Biochemist: The target is an acylphosphatase from Geomicrobium, possibly just one domain of it: MRYHIVVHGAVQGVGFRQFTLQTAKKHHLSGWVRNRSDGAVEMNVQGDHSSMDSFLEEIRKGNDLSNVEDFITTKKENENDDSTFKIVY

The starting binder is a nanobody, numbered sequentially along its chain: QVQLVESGGGLAKPGGSLRLSCVATGTISSNSIMGWYRQAPGKDRELVAEIFASGFRLYADSVKGRFTISRDDAKNAVYLQMSDLKSEDTAVYYCNIDDEVRRGGLLITIEYWGQGTRVTVSS

This is the structural model for those sequences.
């Protein structure tokens, strides 16, 4: 299953992309994460149901320095899975 | 085979409330994702809400704060409590269960859909 996610709040400059990367790797998810020019963090995440469930719970809570205010998700069709998760600049 | 039986649709006035129910017959795995979609006339079907096995919930931005999804795994049921209804909520609402089962070392996804229940919001 795959989601495109936009996170609004105090989420840039607080280690949130690195937190997202570590969390995605912990749960064996593939995709990417990047900062947007509007201050949001944007990501694309693919994996199985249980991995996604755990990932979404952790990302919604955020890391110690972040404050997740809005969590916008769009469900997408699966794509080719290269088993990697990367920060994109 | 799994079949989804939806109920609770109907006519409401703006600001009103409805509760949709969906009960699945048959066996559903413990990691299923249950949800509600809607389709208004002339529009694409859109996700309204999903609930994960853990109870983690996702909502479309247009319904946040007004709709609440819940599940009862003992009954194989998913519910949508709709409050503060608006005319733009008028649509056919579909129950969805996205099940994931392990067969022969593979994870296979199986989607189940209800027949739809109409919700009409008009003054």
């Amino acid at each position: 299953m795959r989601y495109h996610i936009v996170v609004h709040g105090a989420v840039q400059g607080v280690g949130f992309r690195q937190f997202t990367l570590q969390t995605a790797k912990k749960h064996h998810l593939s995709g990417w994460v990047r900062n947007r020019s509007d201050g949001a963090v944007e990501m694309n995440v693919q994996g199985d149901h249980s991995s996604m469930d755990s990932f979404l719970e952790e990302i919604r809570k955020g890391n110690d320095l972040s404050n997740v205010e809005d969590f916008i998700t769009t469900k997408k069709e699966n794509e080719n899975d290269d088993s990697t998760f990367k920060i994109v600049y | 085979q799994v079949q989804l039986v939806e109920s609770g649709g109907g006519l409401a006035k703006p600001g009103g409330s409805l509760r949709l129910s969906c009960v699945a017959t048959g066996t559903i795995s413990s990691n299923s994702i249950m949800g509600w979609y809607r389709q208004a006339p002339g529009k694409d079907r859109e996700l309204v809400a999903e609930i994960f096995a853990s109870g983690f919930r996702l909502y479309a931005d247009s319904v946040k704060g007004r709709f609440t999804i819940s599940r009862d795994d003992a009954k194989n049921a998913v519910y949508l409590q709709m409050s503060d209804l608006k005319s733009e909520d008028t649509a056919v609402y579909y129950c969805n269960i996205d099940d994931e089962v392990r067969r022969g070392g593979l994870l296979i996804t199986i989607e189940y859909w209800g027949q739809g229940t109409r919700v009409t919001v008009s003054s």

Where does it sit?

Structural biologist: Across the target's helical residues from His49 to Arg60, strand residues including Met1, Tyr3, Phe71, Thr73 and Lys75, and nearby loops. Every structure and binding effect here is computed, with no binder made or tested. Each design is compared with the best so far, the template.

Biochemist: What do L58Y and D99Y do?

Structural biologist: Leu58 in CDR2 rests on the target's Tyr3, Phe71 and Thr73, while Asp99 in CDR3 grazes its His49. Predicted binding is sharply reduced, and no reliable complex emerges. Tyrosine may be too bulky at 58, but either edit could be responsible.

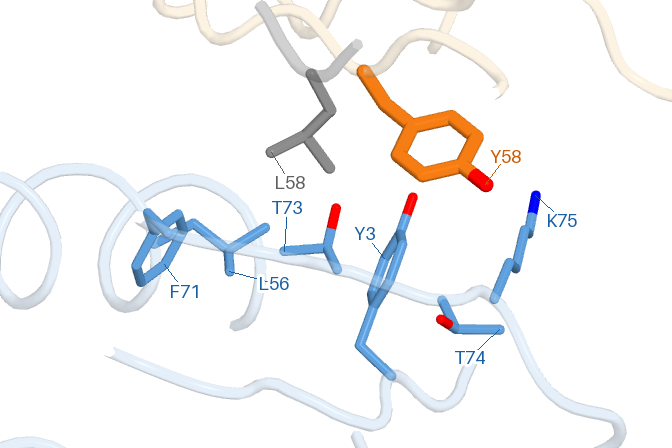
L58Y near target Tyr3, Phe71 and Thr73, with the old side chain gray, the new one orange and target residues blue. Dashes in these pictures mark polar contacts in a single prediction; the text goes by what most predictions agree on, which may be fewer bonds.

Biochemist: And S54T with F56Y?

Structural biologist: In CDR2, Ser54 hydrogen-bonds to the target's Asp53 and Glu57, and Phe56 lies against its Leu56, Glu57 and Arg60. The modelled interface deteriorates badly, leaving the binder's placement uncertain. The added methyl or hydroxyl might crowd the helix.

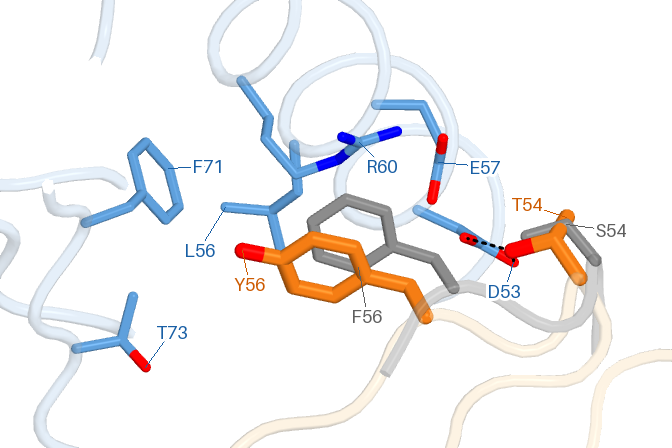
S54T and F56Y beside target Asp53, Leu56, Glu57 and Arg60.

Biochemist: What about N31L and D99G?

Structural biologist: Asn31 in CDR1 makes a backbone hydrogen bond to target His49, which Asp99 brushes. The pair is computed to be highly unfavorable, with no dependable pose. The old contacts don't explain this, though glycine could loosen CDR3.

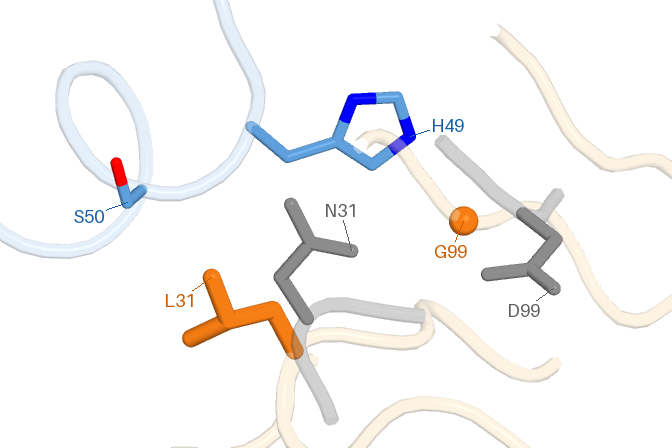
N31L and D99G near target His49 and Ser50.

Biochemist: How about F52Y with L107W?

Structural biologist: Phe52 in CDR2 nestles among the target's Met1, Tyr3, Met52, Asp53 and Leu56; Leu107 in CDR3 touches its Asp48. The modelled interaction gets much weaker, and no convincing arrangement is found. Phe52's largely nonpolar niche may have no room for a hydroxyl, though the tryptophan could also interfere.

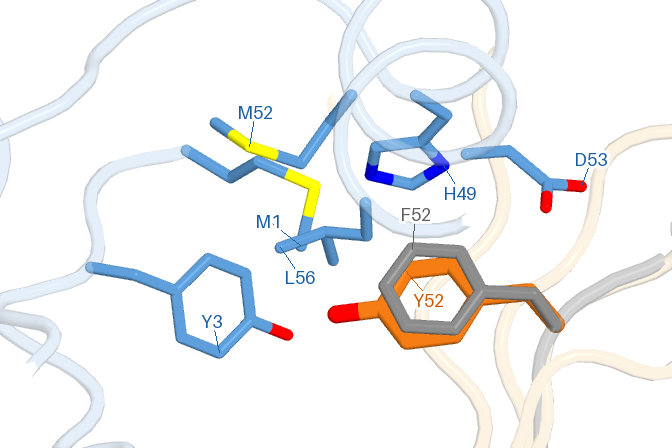
F52Y overlaid on the template's pose, among target Met1, Tyr3, Met52 and Leu56.

Biochemist: And F52W with D98E?

Structural biologist: Besides Phe52, this alters Asp98 in CDR3, which leans on target His49 and forms a salt bridge with target Lys75. We expect a far weaker binder, with no credible docking. Both edits keep the general chemistry but add size, so fit may be the problem.

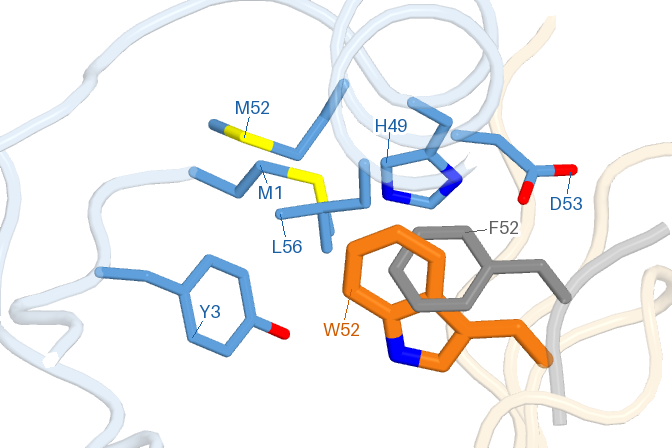
F52W among target Met1, Tyr3, Met52 and Leu56.

Biochemist: Suppose F52W comes with E100Q instead?

Structural biologist: Glu100 in CDR3 touches target Asp48 and His49, hydrogen-bonding to the latter's backbone. Predicted binding again drops steeply, without a trustworthy pose. Glutamine should ease the charge repulsion with Asp48, so suspicion falls on the recurring tryptophan.

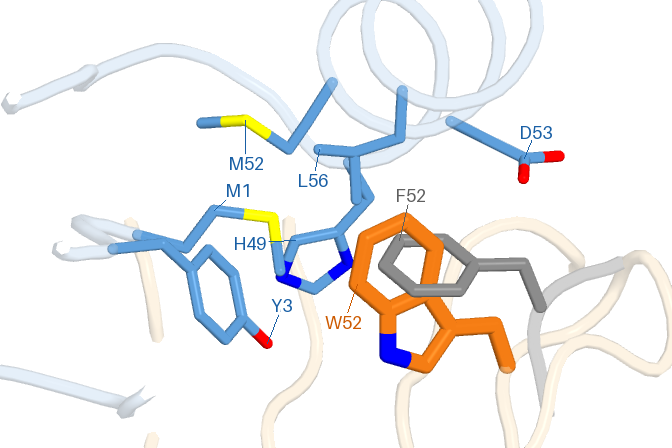
F52W beside target Tyr3, His49, Asp53 and Leu56.

Biochemist: What happens with N31T and I33V?

Structural biologist: In CDR1, Asn31 has its backbone bond to target His49, and Ile33 sits against target Met1 and His49. The modelled interface improves, making this the template. The new residues keep those contacts. Elsewhere, the binder's Glu100 is no longer close to target Asp48's like charge, while framework Lys64 loses a hydrogen bond to target Phe71's backbone. Reduced repulsion may contribute.

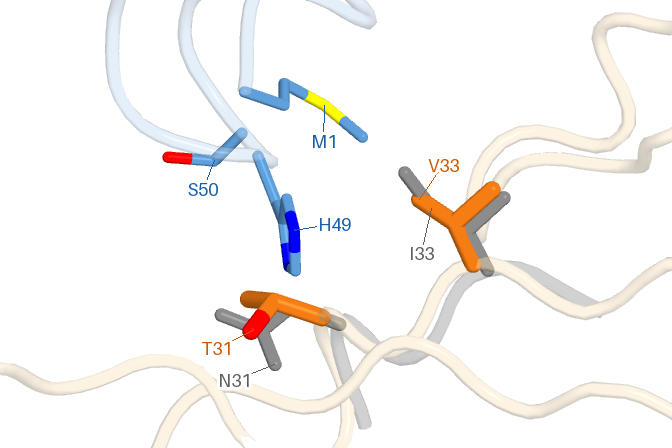
N31T and I33V near target Met1, His49 and Ser50.

Biochemist: What of F52Y with L58N?

Structural biologist: Phe52 and Leu58 both press on target Tyr3 and its neighbors. The combination is computed to be very unfavorable, and the binder finds no clear position. Adding polar groups to this hydrophobic patch is probably costly.

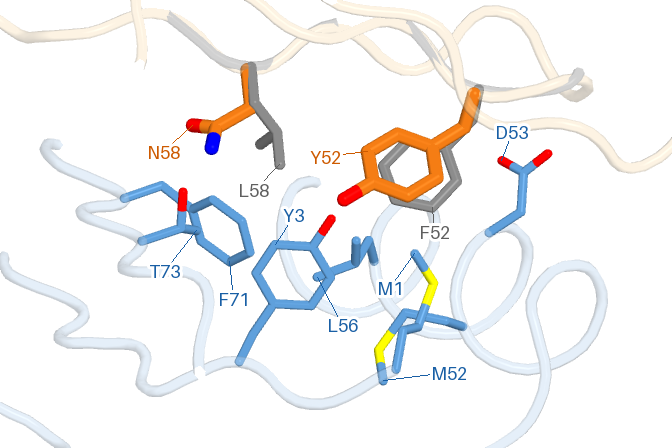
F52Y and L58N overlaid on the template's pose, near target Tyr3, Leu56 and Phe71.

Biochemist: And T31D with F52L?

Structural biologist: Thr31 bonds through its backbone to target His49, and Phe52 fills its niche. The modelled interaction gets far weaker. Asp31 keeps the bond, but Leu52 touches only target Asp53. The binder's Phe56 also loses target Glu57, and its Glu100 is again near target Asp48. Leucine seems too small to replace the ring, though the added charge could matter too.

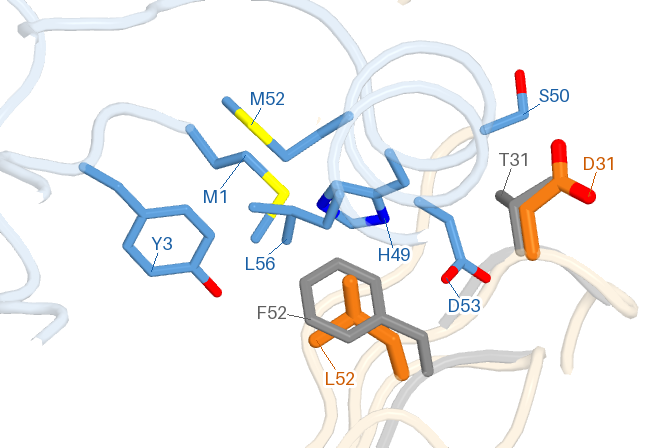
T31D and F52L near target Tyr3, His49 and Asp53.

Biochemist: How do S32A and T109E fare?

Structural biologist: Neither Ser32 in CDR1 nor Thr109 in CDR3 has a lasting contact with the target. Predicted binding is improved, and both edits are carried forward. Ala32 still makes no steady contact, but Glu109 reaches target His49 and hydrogen-bonds to target Asn78. That longer reach plausibly helps, although alanine could act indirectly.

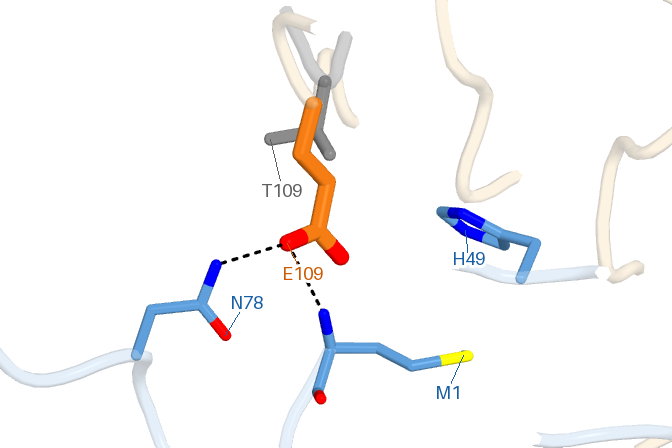
T109E near target Met1, His49 and Asn78.

Biochemist: What about S54N and R57G?

Structural biologist: Ser54 hydrogen-bonds to target Asp53, and Arg57 in CDR2 bonds through its backbone to target Arg60. The modelled interface deteriorates greatly. Asn54 keeps its bonds and adds packing, but Gly57 only skims Arg60. The binder's Glu50 shifts its packing from target Lys75 to Tyr3, and its Leu107 leaves target Asp48. Glycine may make CDR2 too flexible, or asparagine may displace it.

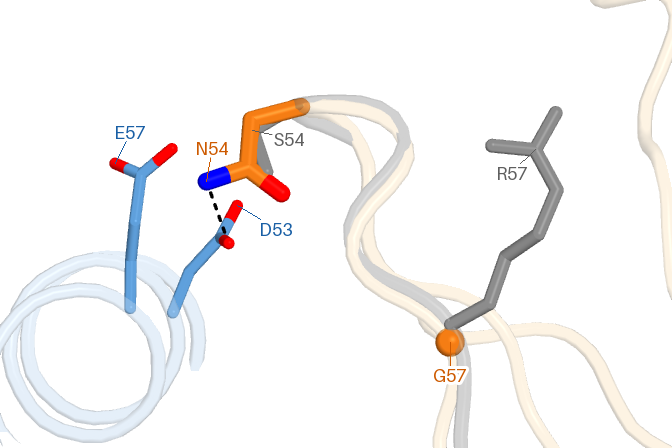
S54N and R57G near target Asp53 and Glu57.

Biochemist: And L58I with E111D?

Structural biologist: Leu58 covers target Tyr3, Phe71 and Thr73; Glu111 in CDR3 just reaches target Lys75. Predicted binding is essentially unchanged, so the template stays. Ile58 keeps Tyr3 and Thr73 but loses Phe71, and Asp111 has no steady partner. A similarly sized hydrophobic residue appears acceptable at 58.

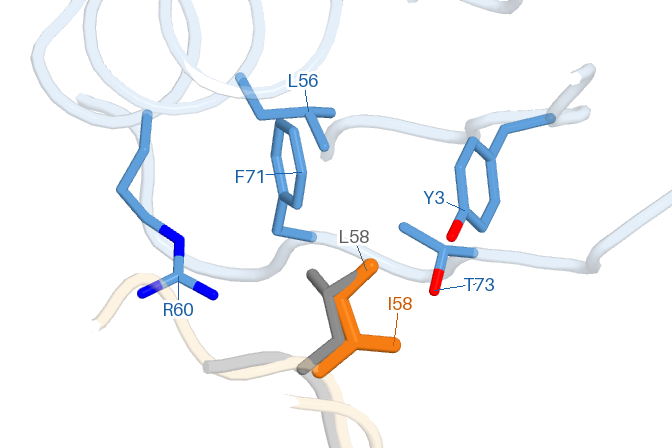
L58I near target Tyr3, Phe71 and Thr73.

Biochemist: What if L58I accompanies F52Y?

Structural biologist: These replace the two hydrophobic residues meeting at target Tyr3. This design is expected to be a much weaker binder, and its placement is unresolved. Since isoleucine was just tolerated, Tyr52 is the likelier cause.

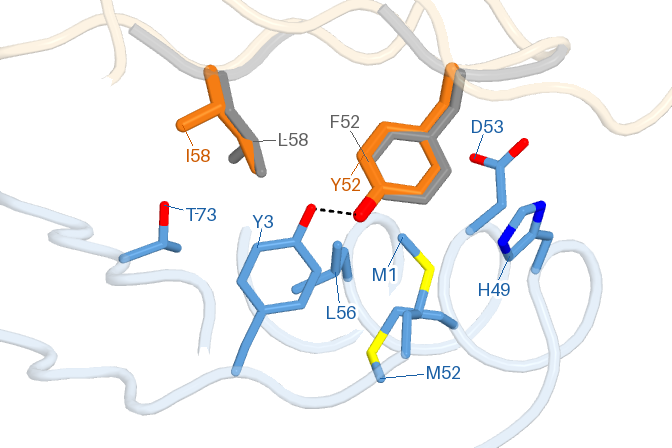
F52Y and L58I near target Tyr3, Met52, Leu56 and Thr73.

Biochemist: What do R57T and E111Y do?

Structural biologist: Arg57 has its backbone bond to target Arg60, and Glu111 is at the fringe of target Lys75. The modelled interaction gets stronger, giving a new template. Thr57 keeps the bond, Tyr111 remains marginal, and the binder's Glu109 loses its bond to target Asn78. The contacts don't explain the gain, though removing a positive charge near Arg60 might help.

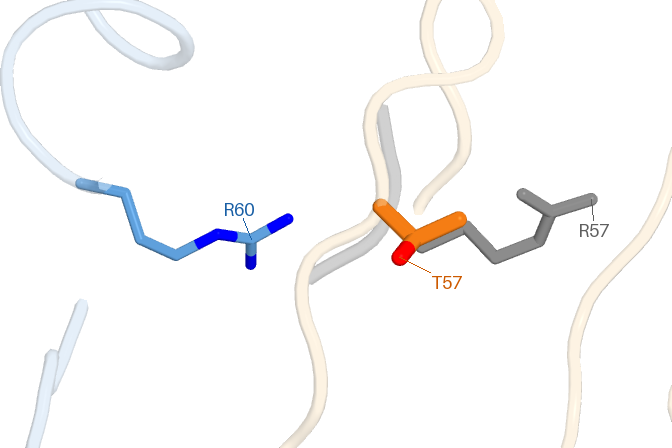
R57T beside target Arg60.

Biochemist: How about F52R with L58E?

Structural biologist: Phe52 and Leu58 cover the target's patch around Tyr3, Met52 and Phe71. The edits are computed to be strongly unfavorable, yielding no reliable complex. Burying charges there probably costs too much lost hydration.

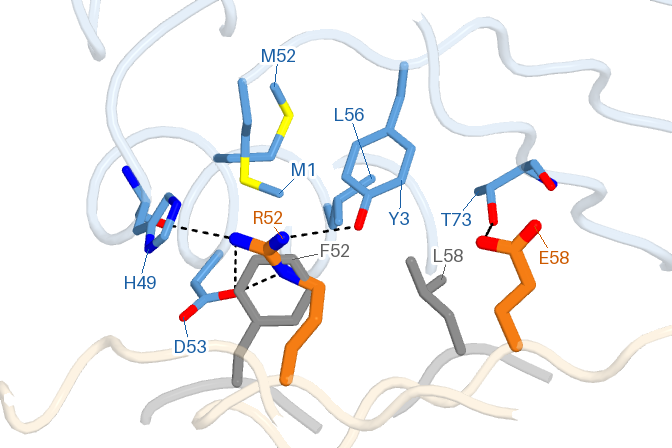
F52R and L58E near target Tyr3, Met52, Leu56 and Thr73.

Biochemist: And F56L with D98G?

Structural biologist: Phe56 lies along target Leu56, Glu57 and Arg60. Asp98 now hydrogen-bonds to target His49 as well as pairing with target Lys75. Predicted binding is greatly reduced, with no settled pose. Losing either the ring or the carboxylate could account for it.

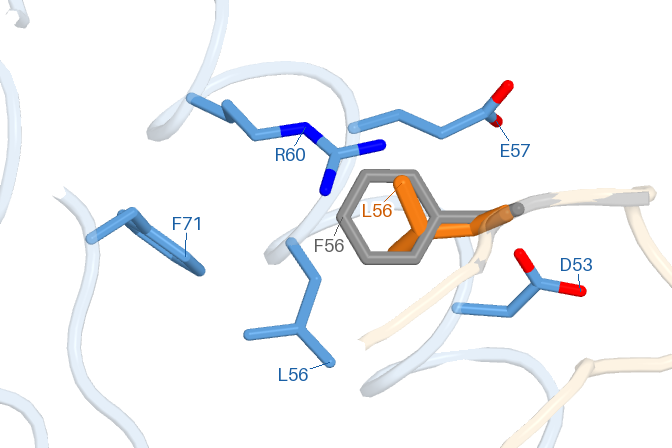
F56L overlaid on the template's pose, beside target Leu56, Glu57 and Arg60.

Biochemist: What about F56M with E109S?

Structural biologist: Phe56 rests on that same helix, and Glu109 on target Met1 and His49. The modelled interface deteriorates substantially. Met56 keeps the ring's partners, while Ser109 loses Met1 and hardly reaches His49. Shortening 109 may be the cost, but flexible methionine could also pack less well.

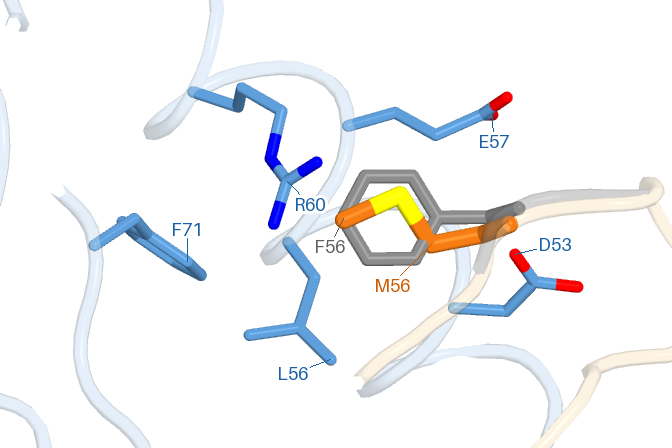
F56M beside target Leu56, Glu57 and Arg60.

Biochemist: And T31W with D98A?

Structural biologist: Thr31 now only grazes target His49, whereas Asp98 engages both it and target Lys75. The modelled interaction gets much weaker, and no believable arrangement remains. Alanine cannot form the salt bridge, and tryptophan may add crowding.

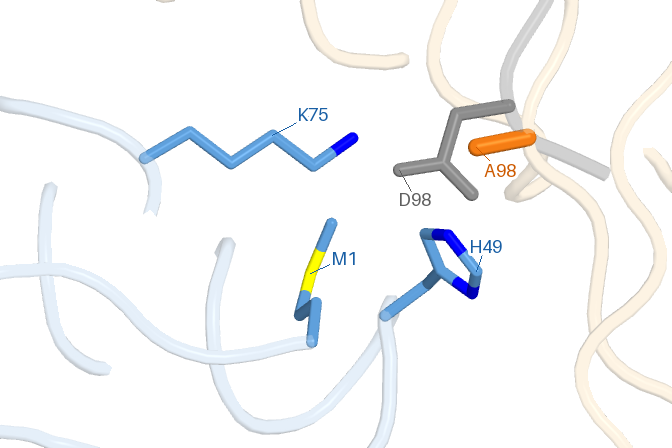
D98A near target Met1, His49 and Lys75.

Biochemist: Which design comes out best overall?

Structural biologist: The one carrying N31T, S32A, I33V, R57T, T109E and E111Y. It has a confidently modelled interface and is expected to be a far stronger binder than the start: QVQLVESGGGLAKPGGSLRLSCVATGTISSTAVMGWYRQAPGKDRELVAEIFASGFTLYADSVKGRFTISRDDAKNAVYLQMSDLKSEDTAVYYCNIDDEVRRGGLLIEIYYWGQGTRVTVSS

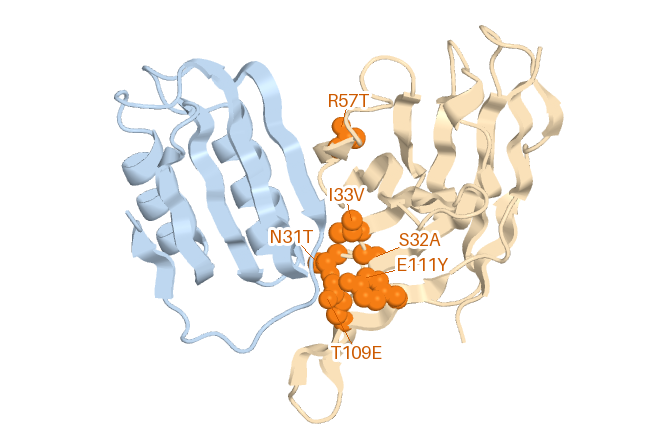
The whole final complex, with the target pale blue, the binder pale orange and side chains differing from the start as orange spheres.

Biochemist: So what does this target want?

Structural biologist: The predictions favor a hydrophobic CDR2 core: Phe52 in the target's Met1, Tyr3, Met52 and Leu56 niche, Phe56 along its helix, and leucine or isoleucine at 58. They favor polar groups around that core, with the binder's Ser54 bonding to target Asp53 and its Glu50 and Asp98 pairing with target Lys75. Around target His49, they favor compact residues at binder positions 31 to 33, and Glu100 and Glu109 reaching in from CDR3.

All edits came in pairs, so individual preferences are inferences. Still, the predictions argue against replacing Phe52, Phe56 or Asp98, even conservatively, against polar or bulky residues at 58, and against glycine at 57, 98 or 99. The computed gains come from the rim, with the core left intact.